Target, the N-terminal domain-containing protein of the co-chaperone DjlA from Myxococcia: MIFRRKEPPRELTPQAREHLAEIVARYLTDADDATRRIVTAVAGLLAKVAYADGHYSVEEEANIQRELSRVHGLSQAGVDAICGLLADQISNVALLGDHDWTRDLRELADRELRLEVLEVLVEMAVADEVLKHEEQVQLRRIAKSLSLTQDDYNAIQAKHREKLSTLR
Starting design, a 63-residue minibinder: MSEEEKEELERIFEERYERLRRRAEEGDPEAVEQLFLLFRAYYVAYRAGPRLRERFVELMRAL

The two are predicted to dock like this:
Amino acid sequence: MIFRRKEPPRELTPQAREHLAEIVARYLTDADDATRRIVTAVAGLLAKVAYADGHYSVEEEANIQRELSRVHGLSQAGVDAICGLLADQISNVALLGDHDWTRDLRELADRELRLEVLEVLVEMAVADEVLKHEEQVQLRRIAKSLSLTQDDYNAIQAKHREKLSTLR
Amino acid sequence: MSEEEKEELERIFEERYERLRRRAEEGDPEAVEQLFLLFRAYYVAYRAGPRLRERFVELMRAL
């Protein structure tokens, strides 16, 4: 049951369905097609992980914001204002998740690159120090769809859990 | 990633953020799109290995 596309409460307009690939292509004009497709797929997977458990990520977006504030010294009020402006855009991109971005990565990326992608996704999901069951199920499914093993996933997850425990 | 690469990444981000933030606050929807991409690209570039980072730095430079 990976696909229930009869969702009457939410319908994307043509403009709201201006999908991530078109947004990336609008700005990344000088790159080759493989780079645009890889960037698009990774950005799409980040958004999809944010909705894994039916709770989309004010928390995951807040984690990105905290990283930005820490590194650049941006005011929290400024960061909050920009994230408020992004809220609709984030939801629109997440709903573009019926594209199979893992297939694109299988076609375009070698194993090393696919492992890099999985590591970034796992790192995002564990940023709140709690990896929910539904997030873990989704991430394991993504790893399999990337033609990576459960041992690959286990190694990545263990690395980040150990890191978080040490900081406690 | 080296400290020099980290500083360059932060500089690229700051320059784009300063410009795009102002435009987004003035209601430019294109700037909102660019900020969405900028935040994601910075997040990935800061954490990824060199091969993925290279591609996302390329996106940041294009914004």

The site on the target is built mostly from helices, with two loop stretches, Leu28 to Ala31 and Val71 to Ser75, at its edges. Much of it is nonpolar: Ile23, Val24, Ile38, Val39, Val42, Leu46, Leu68, Ile82, Leu86, Ile90, Leu113, Val117, Val120 and Met124 all lie within reach of the binder. Acidic residues, among them Glu60, Glu67, Asp110, Glu112, Glu116 and Glu123, are interspersed with these. The binder has three helices, and each of them touches the target. Both the structures and the effects described here are computed, and no experiment has tested them. The starting design is the first reference; a later design replaces it only if its predicted effect is positive.

The first design places threonine in place of Phe36 and tryptophan in place of Glu58. The predicted effect is negative, and the reference stays. Phe36, on binder helix 2, lies against target Gln89, Ile90 and Val93; Thr36 reaches only Leu86 and Gln89. On helix 3, Trp58 keeps the contacts of Glu58 with target Leu28 and Ala31 and adds Asp30. A likely reason is that the small threonine covers less of the nonpolar surface, though the two mutations are not separated.

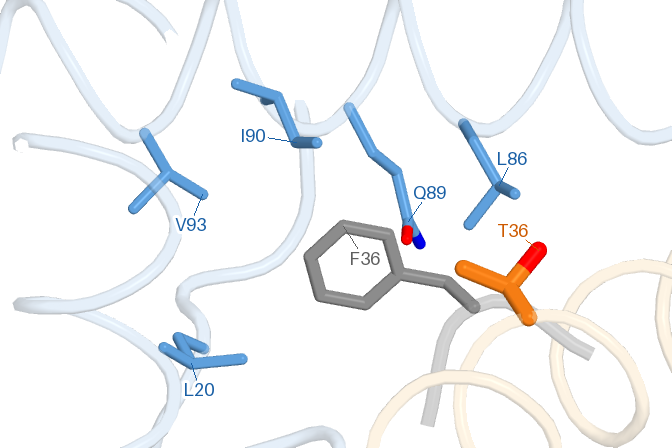
Threonine in place of Phe36, with the old side chain in gray, the new one in orange and target residues Leu20, Leu86, Gln89, Ile90 and Val93 in blue. In every panel, a dashed line is a polar contact in that particular model; some don't hold up in repeat predictions, and the text doesn't count them.

The next design combines glycine in place of Arg21 with tyrosine in place of Arg55. Here the predicted effect is positive, and both mutations enter the reference. Arg21, on helix 1, touches target Ile82, a contact that Gly21 gives up. Arg55, on helix 3, sits on target Thr35 and Ile38; Tyr55 keeps both and adds Val39 and Leu113. An uncharged, largely nonpolar side chain probably suits this patch better than arginine, but the share of each mutation is unknown.

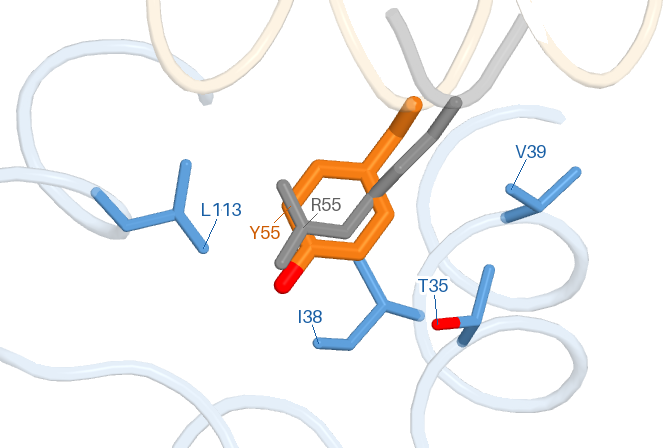
Tyrosine in place of Arg55, beside target residues Thr35, Ile38, Val39 and Leu113.

Glycine in place of Glu14 and isoleucine in place of Leu59 come next. The predicted effect is strongly negative, so neither is kept. Glu14, on helix 1, forms a salt bridge with target Arg70, and glycine has no side chain to replace it. Ile59, on helix 3, still touches target Leu28 and also gains Val39, while the neighboring Ala62 loses Leu28. The lost charge pairing may contribute, but the pair leaves open which mutation does the harm.

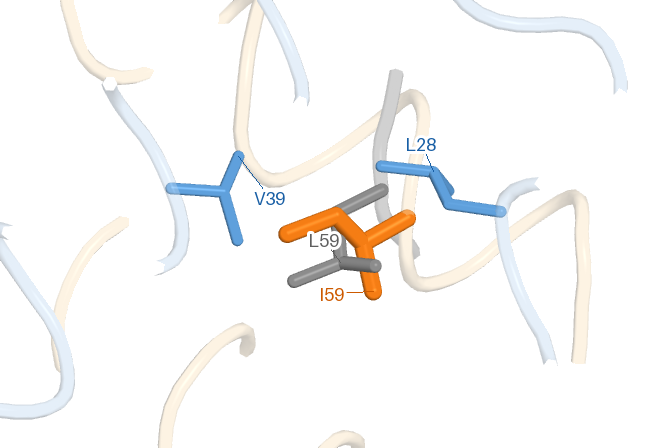
Isoleucine in place of Leu59, beside target residues Leu28 and Val39.

Another design carries serine in place of Glu25 and leucine in place of Tyr55. The predicted effect is neutral, and the reference is unchanged. At the end of helix 1, Glu25 lies against target Leu74, where Ser25 makes only slight contact. Leu55 holds on to target Ile38 but drops Thr35, Val39 and Leu113. Leucine is nonpolar too, which may be why the smaller contact area costs so little.

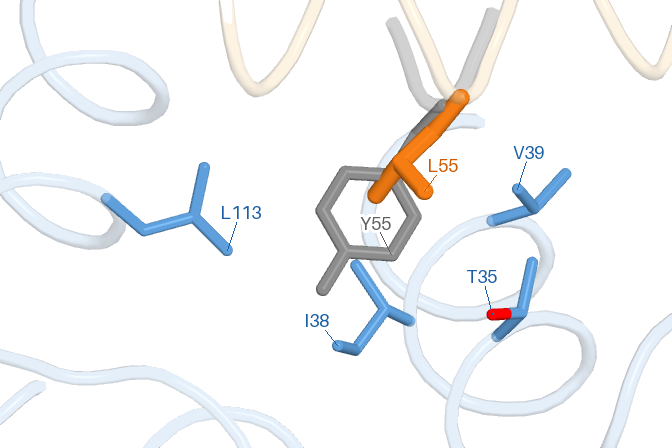
Leucine in place of Tyr55, beside target residues Thr35, Ile38, Val39 and Leu113.

Aspartate in place of Glu33 is then paired with phenylalanine in place of Tyr43, both on helix 2. The predicted effect is positive, and the reference now includes both. Glu33 makes a salt bridge with target Arg26 and a hydrogen bond to Tyr27; Asp33 stays on Ile23 and hydrogen-bonds to Gln89 instead. Tyr43 touches target Leu46, Val120 and Met124, and its side chain hydrogen-bonds to the backbone of Met124. Phe43 gives up that bond, keeps the three contacts and adds Glu123. A ring without a hydroxyl may fit this mostly nonpolar pocket better, although the gain belongs to the pair.

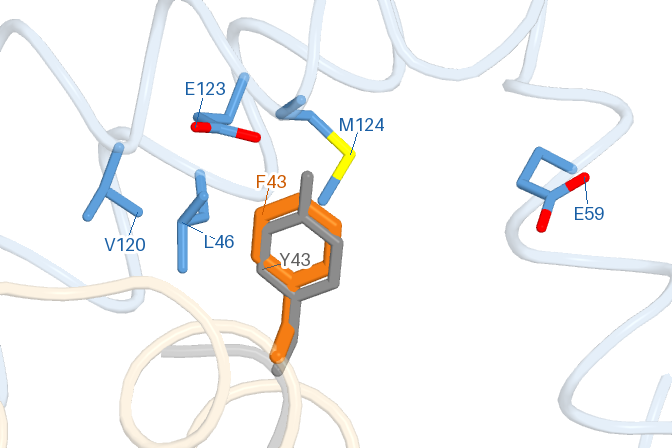
Phenylalanine in place of Tyr43, beside target residues Leu46, Glu59, Val120, Glu123 and Met124.

With methionine in place of Phe43 and arginine in place of Ala62, the predicted effect is negative. Phe43 spans target Leu46, Val120, Glu123 and Met124, whereas Met43 retains only Met124 and picks up Glu60. Near the end of helix 3, Ala62 grazes target Tyr27 and Leu28; Arg62 rests on Tyr27. The loss of the aromatic ring, and of the nonpolar contacts it makes, is a plausible reason, with Arg62 as a possible contributor. The reference stands.

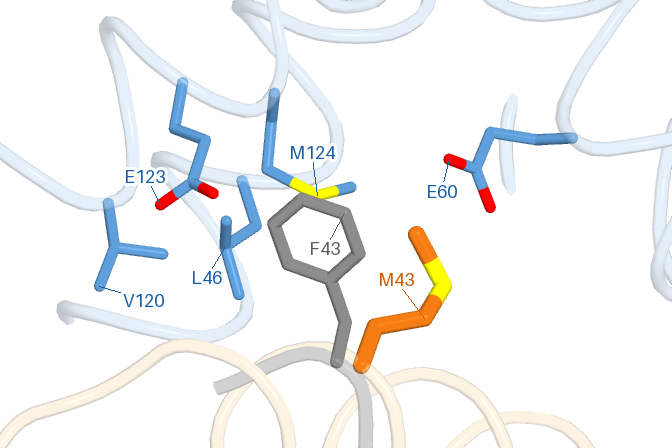
Methionine in place of Phe43, beside target residues Leu46, Glu60, Val120, Glu123 and Met124.

Tyrosine in place of Arg22 and arginine in place of Gly49 give a neutral predicted effect, and neither is adopted. The side chain of Arg22, on helix 1, hydrogen-bonds to the backbone of target His72; in this model Tyr22 leans on Gly73 instead. Gly49, in the loop before helix 3, makes slight contact with target Glu116. Arg49 packs against Glu116 and forms a salt bridge with Glu119, but it also lies close to the like-charged Lys159. That repulsion may offset the new attraction.

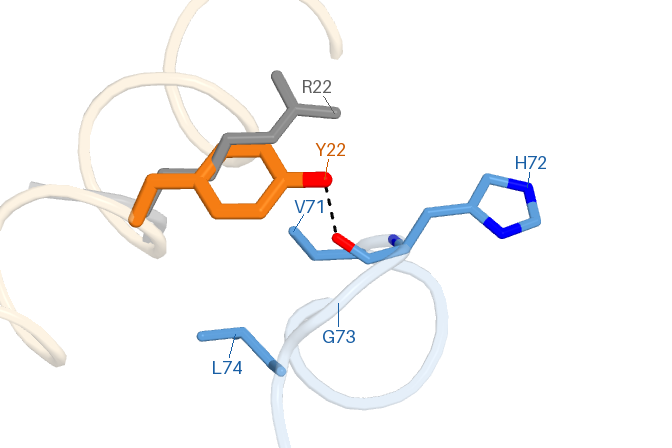
Tyrosine in place of Arg22, beside target residues Val71, His72, Gly73 and Leu74.

Valine in place of Glu25 is tested together with isoleucine in place of Leu37. The predicted effect is strongly negative, and the reference does not change. Glu25 hydrogen-bonds to target Ser75 and touches Leu74 and Gly78; Val25 loses the hydrogen bonds but adds Ile82. On helix 2, Leu37 covers target Ile23 and Val24, while Ile37 reaches only Ile23. Since serine at position 25 is tolerated in an earlier pair, suspicion falls on Ile37, whose differently branched side chain may fit less well. The pair does not prove it.

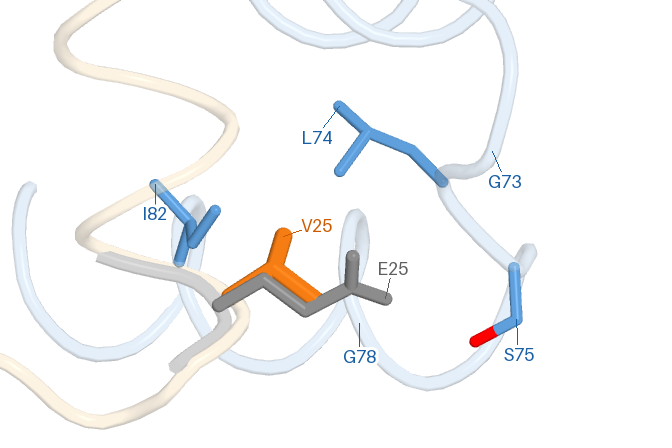
Valine in place of Glu25, beside target residues Gly73, Leu74, Ser75, Gly78 and Ile82.

Phenylalanine in place of Leu52 and isoleucine in place of Leu59 both alter helix 3. The predicted effect is strongly negative. Leu52 packs against target Leu113, Glu116 and Val117, and its backbone hydrogen-bonds to Glu116; Leu59 sits on Leu28. For the mutated design the model settles on no reliable placement, so there are no new contacts to compare. Phenylalanine may simply be too large at position 52, but Ile59 also appears in the earlier strongly negative pair with Gly14, so either could be responsible.

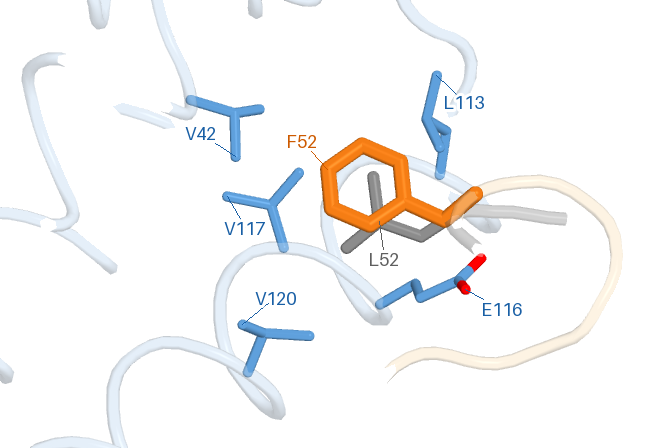
Phenylalanine in place of Leu52, beside target residues Val42, Leu113, Glu116, Val117 and Val120.

Tyrosine in place of Arg22 returns, now with alanine in place of Pro50. The predicted effect is neutral, and the reference is retained. This time Tyr22 touches target Val71, His72 and Gly73, and its side chain keeps the hydrogen bond to the backbone of His72. Pro50, at the start of helix 3, and its replacement Ala50 both make only slight contact with target Glu116. With so little lost at either position, a neutral result is unsurprising.

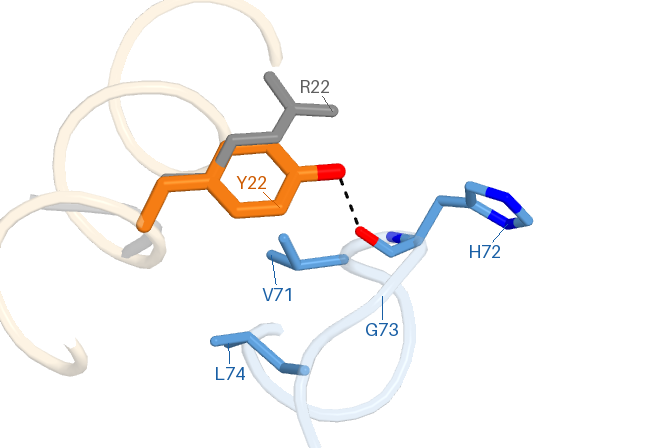
Tyrosine in place of Arg22, in the design with Ala50, beside target residues Val71, His72, Gly73 and Leu74.

Leucine in place of Tyr17 and isoleucine in place of Arg40 produce a positive predicted effect, and both join the reference. On helix 1, Tyr17 touches target Glu67, Arg70 and Val71 and hydrogen-bonds to Arg70. Leu17 gives up Arg70 but gains Leu68, and the adjacent Glu18 now hydrogen-bonds to the backbone of His72. On helix 2, Arg40 has a salt bridge with target Glu60 and contacts with Leu46 and Ile90; Ile40 trades these for Ala43 and Leu46. Nonpolar side chains may match these surfaces better, but the two contributions cannot be divided.

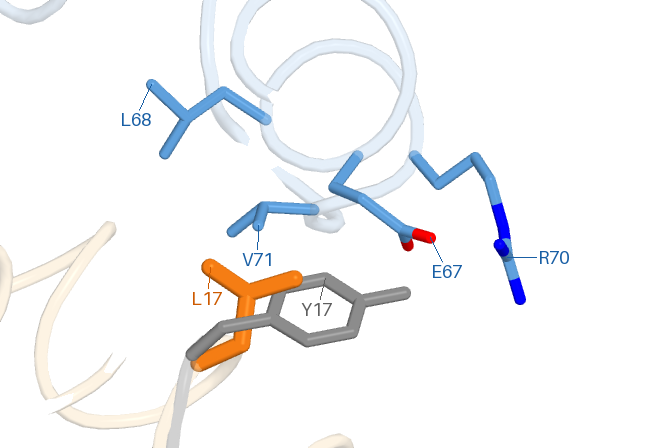
Leucine in place of Tyr17, beside target residues Glu67, Leu68, Arg70 and Val71.

Histidine in place of Phe43 and glutamate in place of Ala62 make up the next design. Its predicted effect is negative, and the reference holds. His43 keeps target Leu46 and Met124 but loses Val120 and Glu123, and the adjacent Val44 also loses Val120. Glu62 replaces the slight contacts of Ala62 with a position close to the like-charged Asp30. The more polar ring of histidine probably suits the pocket less well, and the repulsion at position 62 may add to the cost.

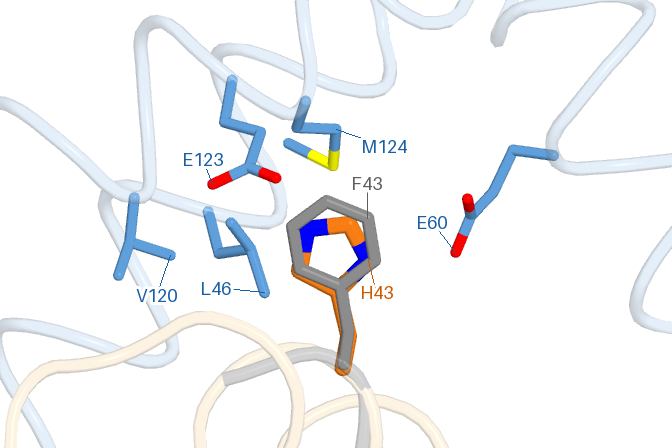
Histidine in place of Phe43, in the design with Glu62, beside target residues Leu46, Glu60, Val120, Glu123 and Met124.

Histidine in place of Phe43 is also combined with tyrosine in place of Phe56. The predicted effect is negative here too. His43 hydrogen-bonds to target Glu60 and touches Met124, but the contacts with Leu46, Val120 and Glu123 are gone. On helix 3, Tyr56 keeps the contacts of Phe56 with target Val39 and Val42, and its side chain adds hydrogen bonds to the backbone of Val39 and Ala43. Those new bonds do not rescue the design, perhaps because His43 leaves nonpolar surface uncovered. Phe43 and Phe56 remain in the reference.

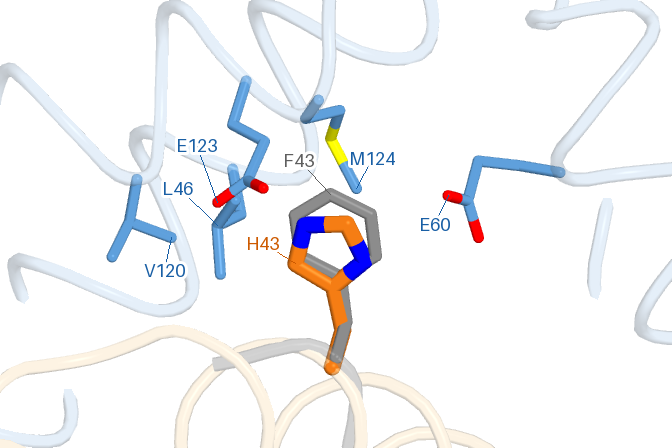
Histidine in place of Phe43, in the design with Tyr56, beside target residues Leu46, Glu60, Val120, Glu123 and Met124.

For phenylalanine in place of Leu9 together with phenylalanine in place of Leu17, the predicted effect is negative. Position 9 has no lasting contact with the target before or after. Phe17 touches the same target residues as Leu17, namely Glu67, Leu68 and Val71, so its own contacts do not explain the result. Nearby, however, Glu18 loses His72 and Phe39 loses Leu68. The bulkier ring may disturb its neighbors, and the reference keeps both leucines.

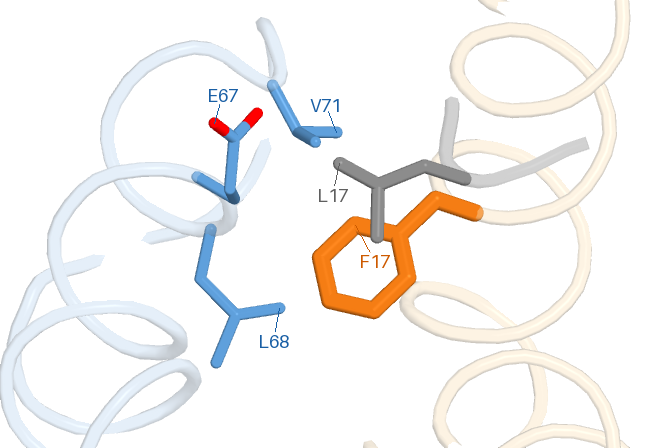
Phenylalanine in place of Leu17, beside target residues Glu67, Leu68 and Val71.

Isoleucine in place of Glu25 and serine in place of Asp33 have a neutral predicted effect, leaving the reference as it is. Ile25 stays on target Leu74 and gains Gly78 but loses the hydrogen bond to Ser75. Asp33 pairs with target Arg26, hydrogen-bonds to Gln89 and packs on Ile23; Ser33 keeps only a slight touch on Ile23. The contacts do not show why so many losses cost so little.

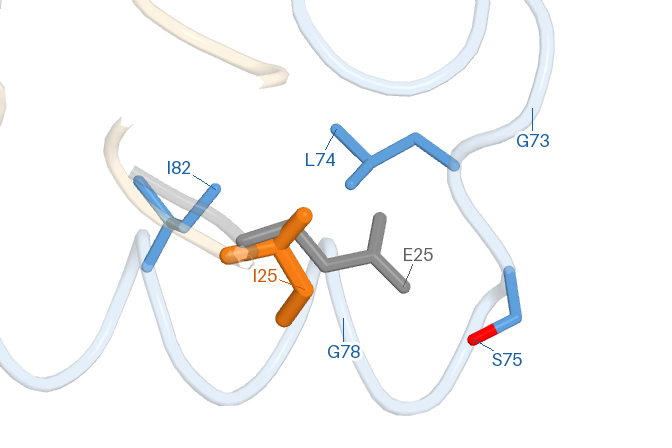
Isoleucine in place of Glu25, beside target residues Gly73, Leu74, Ser75, Gly78 and Ile82.

Valine in place of Glu18 is joined by phenylalanine in place of Val44. The predicted effect is negative, and the reference is kept. Glu18 hydrogen-bonds to both the side chain and the backbone of target His72; Val18 retains only Val71. On helix 2, Val44 touches target Val120, and Phe44 adds Val42 and Leu46, while the adjacent Phe43 loses Glu123. The loss of polar partners for His72 is a plausible cause, but crowding by Phe44 cannot be excluded.

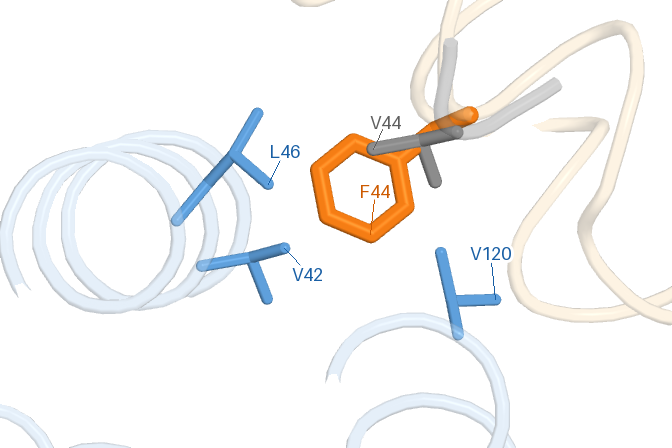
Phenylalanine in place of Val44, beside target residues Val42, Leu46 and Val120.

In the following design, lysine stands in place of Phe13 and leucine in place of Glu58. The predicted effect is neutral, and neither is taken up. Phe13, on helix 1, packs against target Glu67, with which Lys13 forms a salt bridge. Glu58 and Leu58 both sit on target Leu28. An exchange of packing for charge attraction at position 13 may balance out.

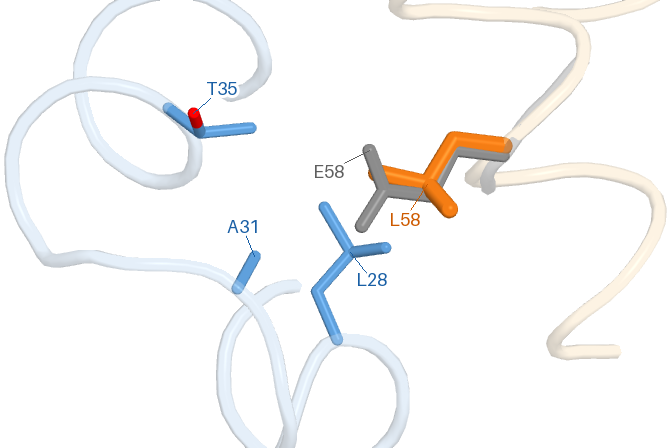
Leucine in place of Glu58, beside target residues Leu28, Ala31 and Thr35.

Tryptophan in place of Glu25 and tyrosine in place of Glu58 likewise leave the predicted effect neutral, and the reference unchanged. Trp25 keeps target Leu74 and adds Gly78 but loses the hydrogen bond to Ser75. Tyr58 extends from target Leu28 to Ala31 and Thr35, and its side chain hydrogen-bonds to the backbone of Ala31. The contacts do not show why these additions bring no gain.

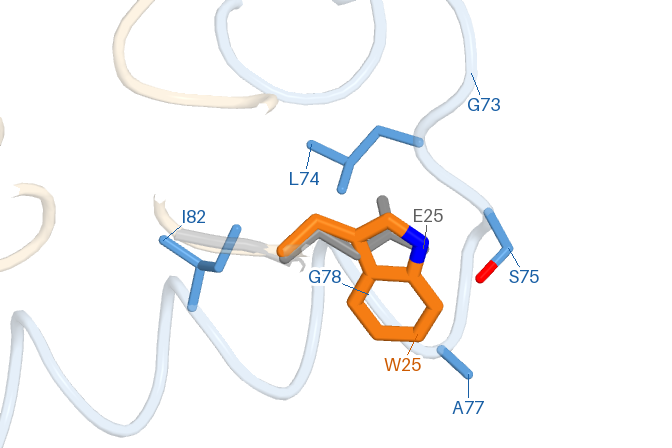
Tryptophan in place of Glu25, beside target residues Gly73, Leu74, Ser75, Ala77, Gly78 and Ile82.

Proline in place of Arg51 and histidine in place of Phe56 both fall on helix 3. The predicted effect is neutral, and the reference keeps Arg51 and Phe56. Arg51 forms salt bridges with target Asp110 and Glu112 and packs on Leu113; Pro51 keeps only Leu113. His56 touches the same target residues as Phe56, Val39 and Val42. The retained packing may soften the loss of the charge pairs.

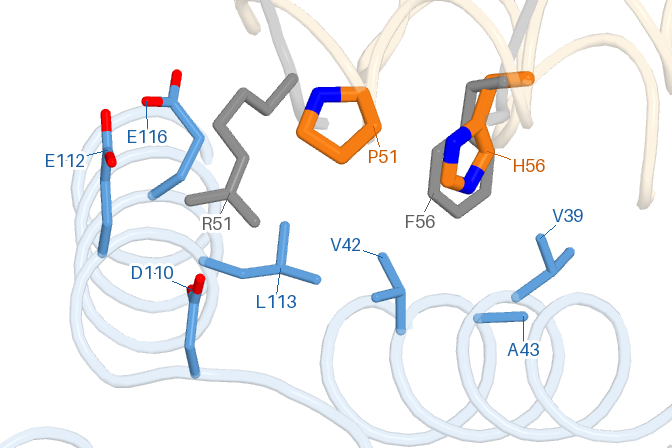
Proline in place of Arg51 and histidine in place of Phe56, beside target residues Val39, Val42, Ala43, Asp110, Glu112, Leu113 and Glu116.

The best design overall is therefore the one that introduces Leu17 and Ile40, which also carries Gly21, Asp33, Phe43 and Tyr55 from earlier steps. Compared with the starting design, its predicted effect is strongly positive.

Final design: MSEEEKEELERIFEERLERLGRRAEEGDPEAVDQLFLLFIAYFVAYRAGPRLREYFVELMRAL

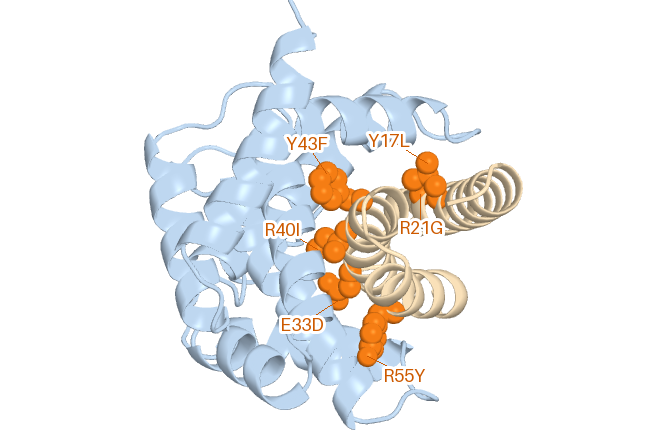
The whole final complex, with the target in pale blue, the binder in pale orange and the side chains that differ from the starting design as orange spheres.

The predictions favor a binder that covers the nonpolar parts of this target closely and reserves its polar groups for a few places at the rim. Position 43 gives the clearest lesson: phenylalanine, set among target Leu46, Val120 and Met124, is favored over tyrosine, methionine and histidine, although each comparison includes a second mutation. Position 17 appears to want leucine against target Leu68 and Val71, since both tyrosine and phenylalanine belong to less favored designs. Position 40 accepts isoleucine in place of a charged arginine, and position 55 works with either tyrosine or leucine near target Ile38.

Shape seems to matter as much as polarity. Leucine is the safer choice at positions 37, 52 and 59, because the designs that change them fare badly, though never with one mutation alone. Phe36 is also best kept large and nonpolar, facing target Ile90 and Val93.

Among the polar positions, Glu18 facing target His72 and Glu14 facing Arg70 are worth keeping, with the same doubt about paired mutations. Other positions are more forgiving. Serine, isoleucine and tryptophan at position 25 are tolerated, as are tyrosine at 22, leucine and tyrosine at 58, and serine at 33. A charge pair is therefore no guarantee of a predicted gain, and losing one is not always costly.

What to avoid, on these predictions, is a small or polar side chain over the nonpolar surface, a larger ring where leucine already fits, and a negative charge at position 62 near target Asp30. New contacts alone are a poor guide: several designs gain them without any predicted benefit.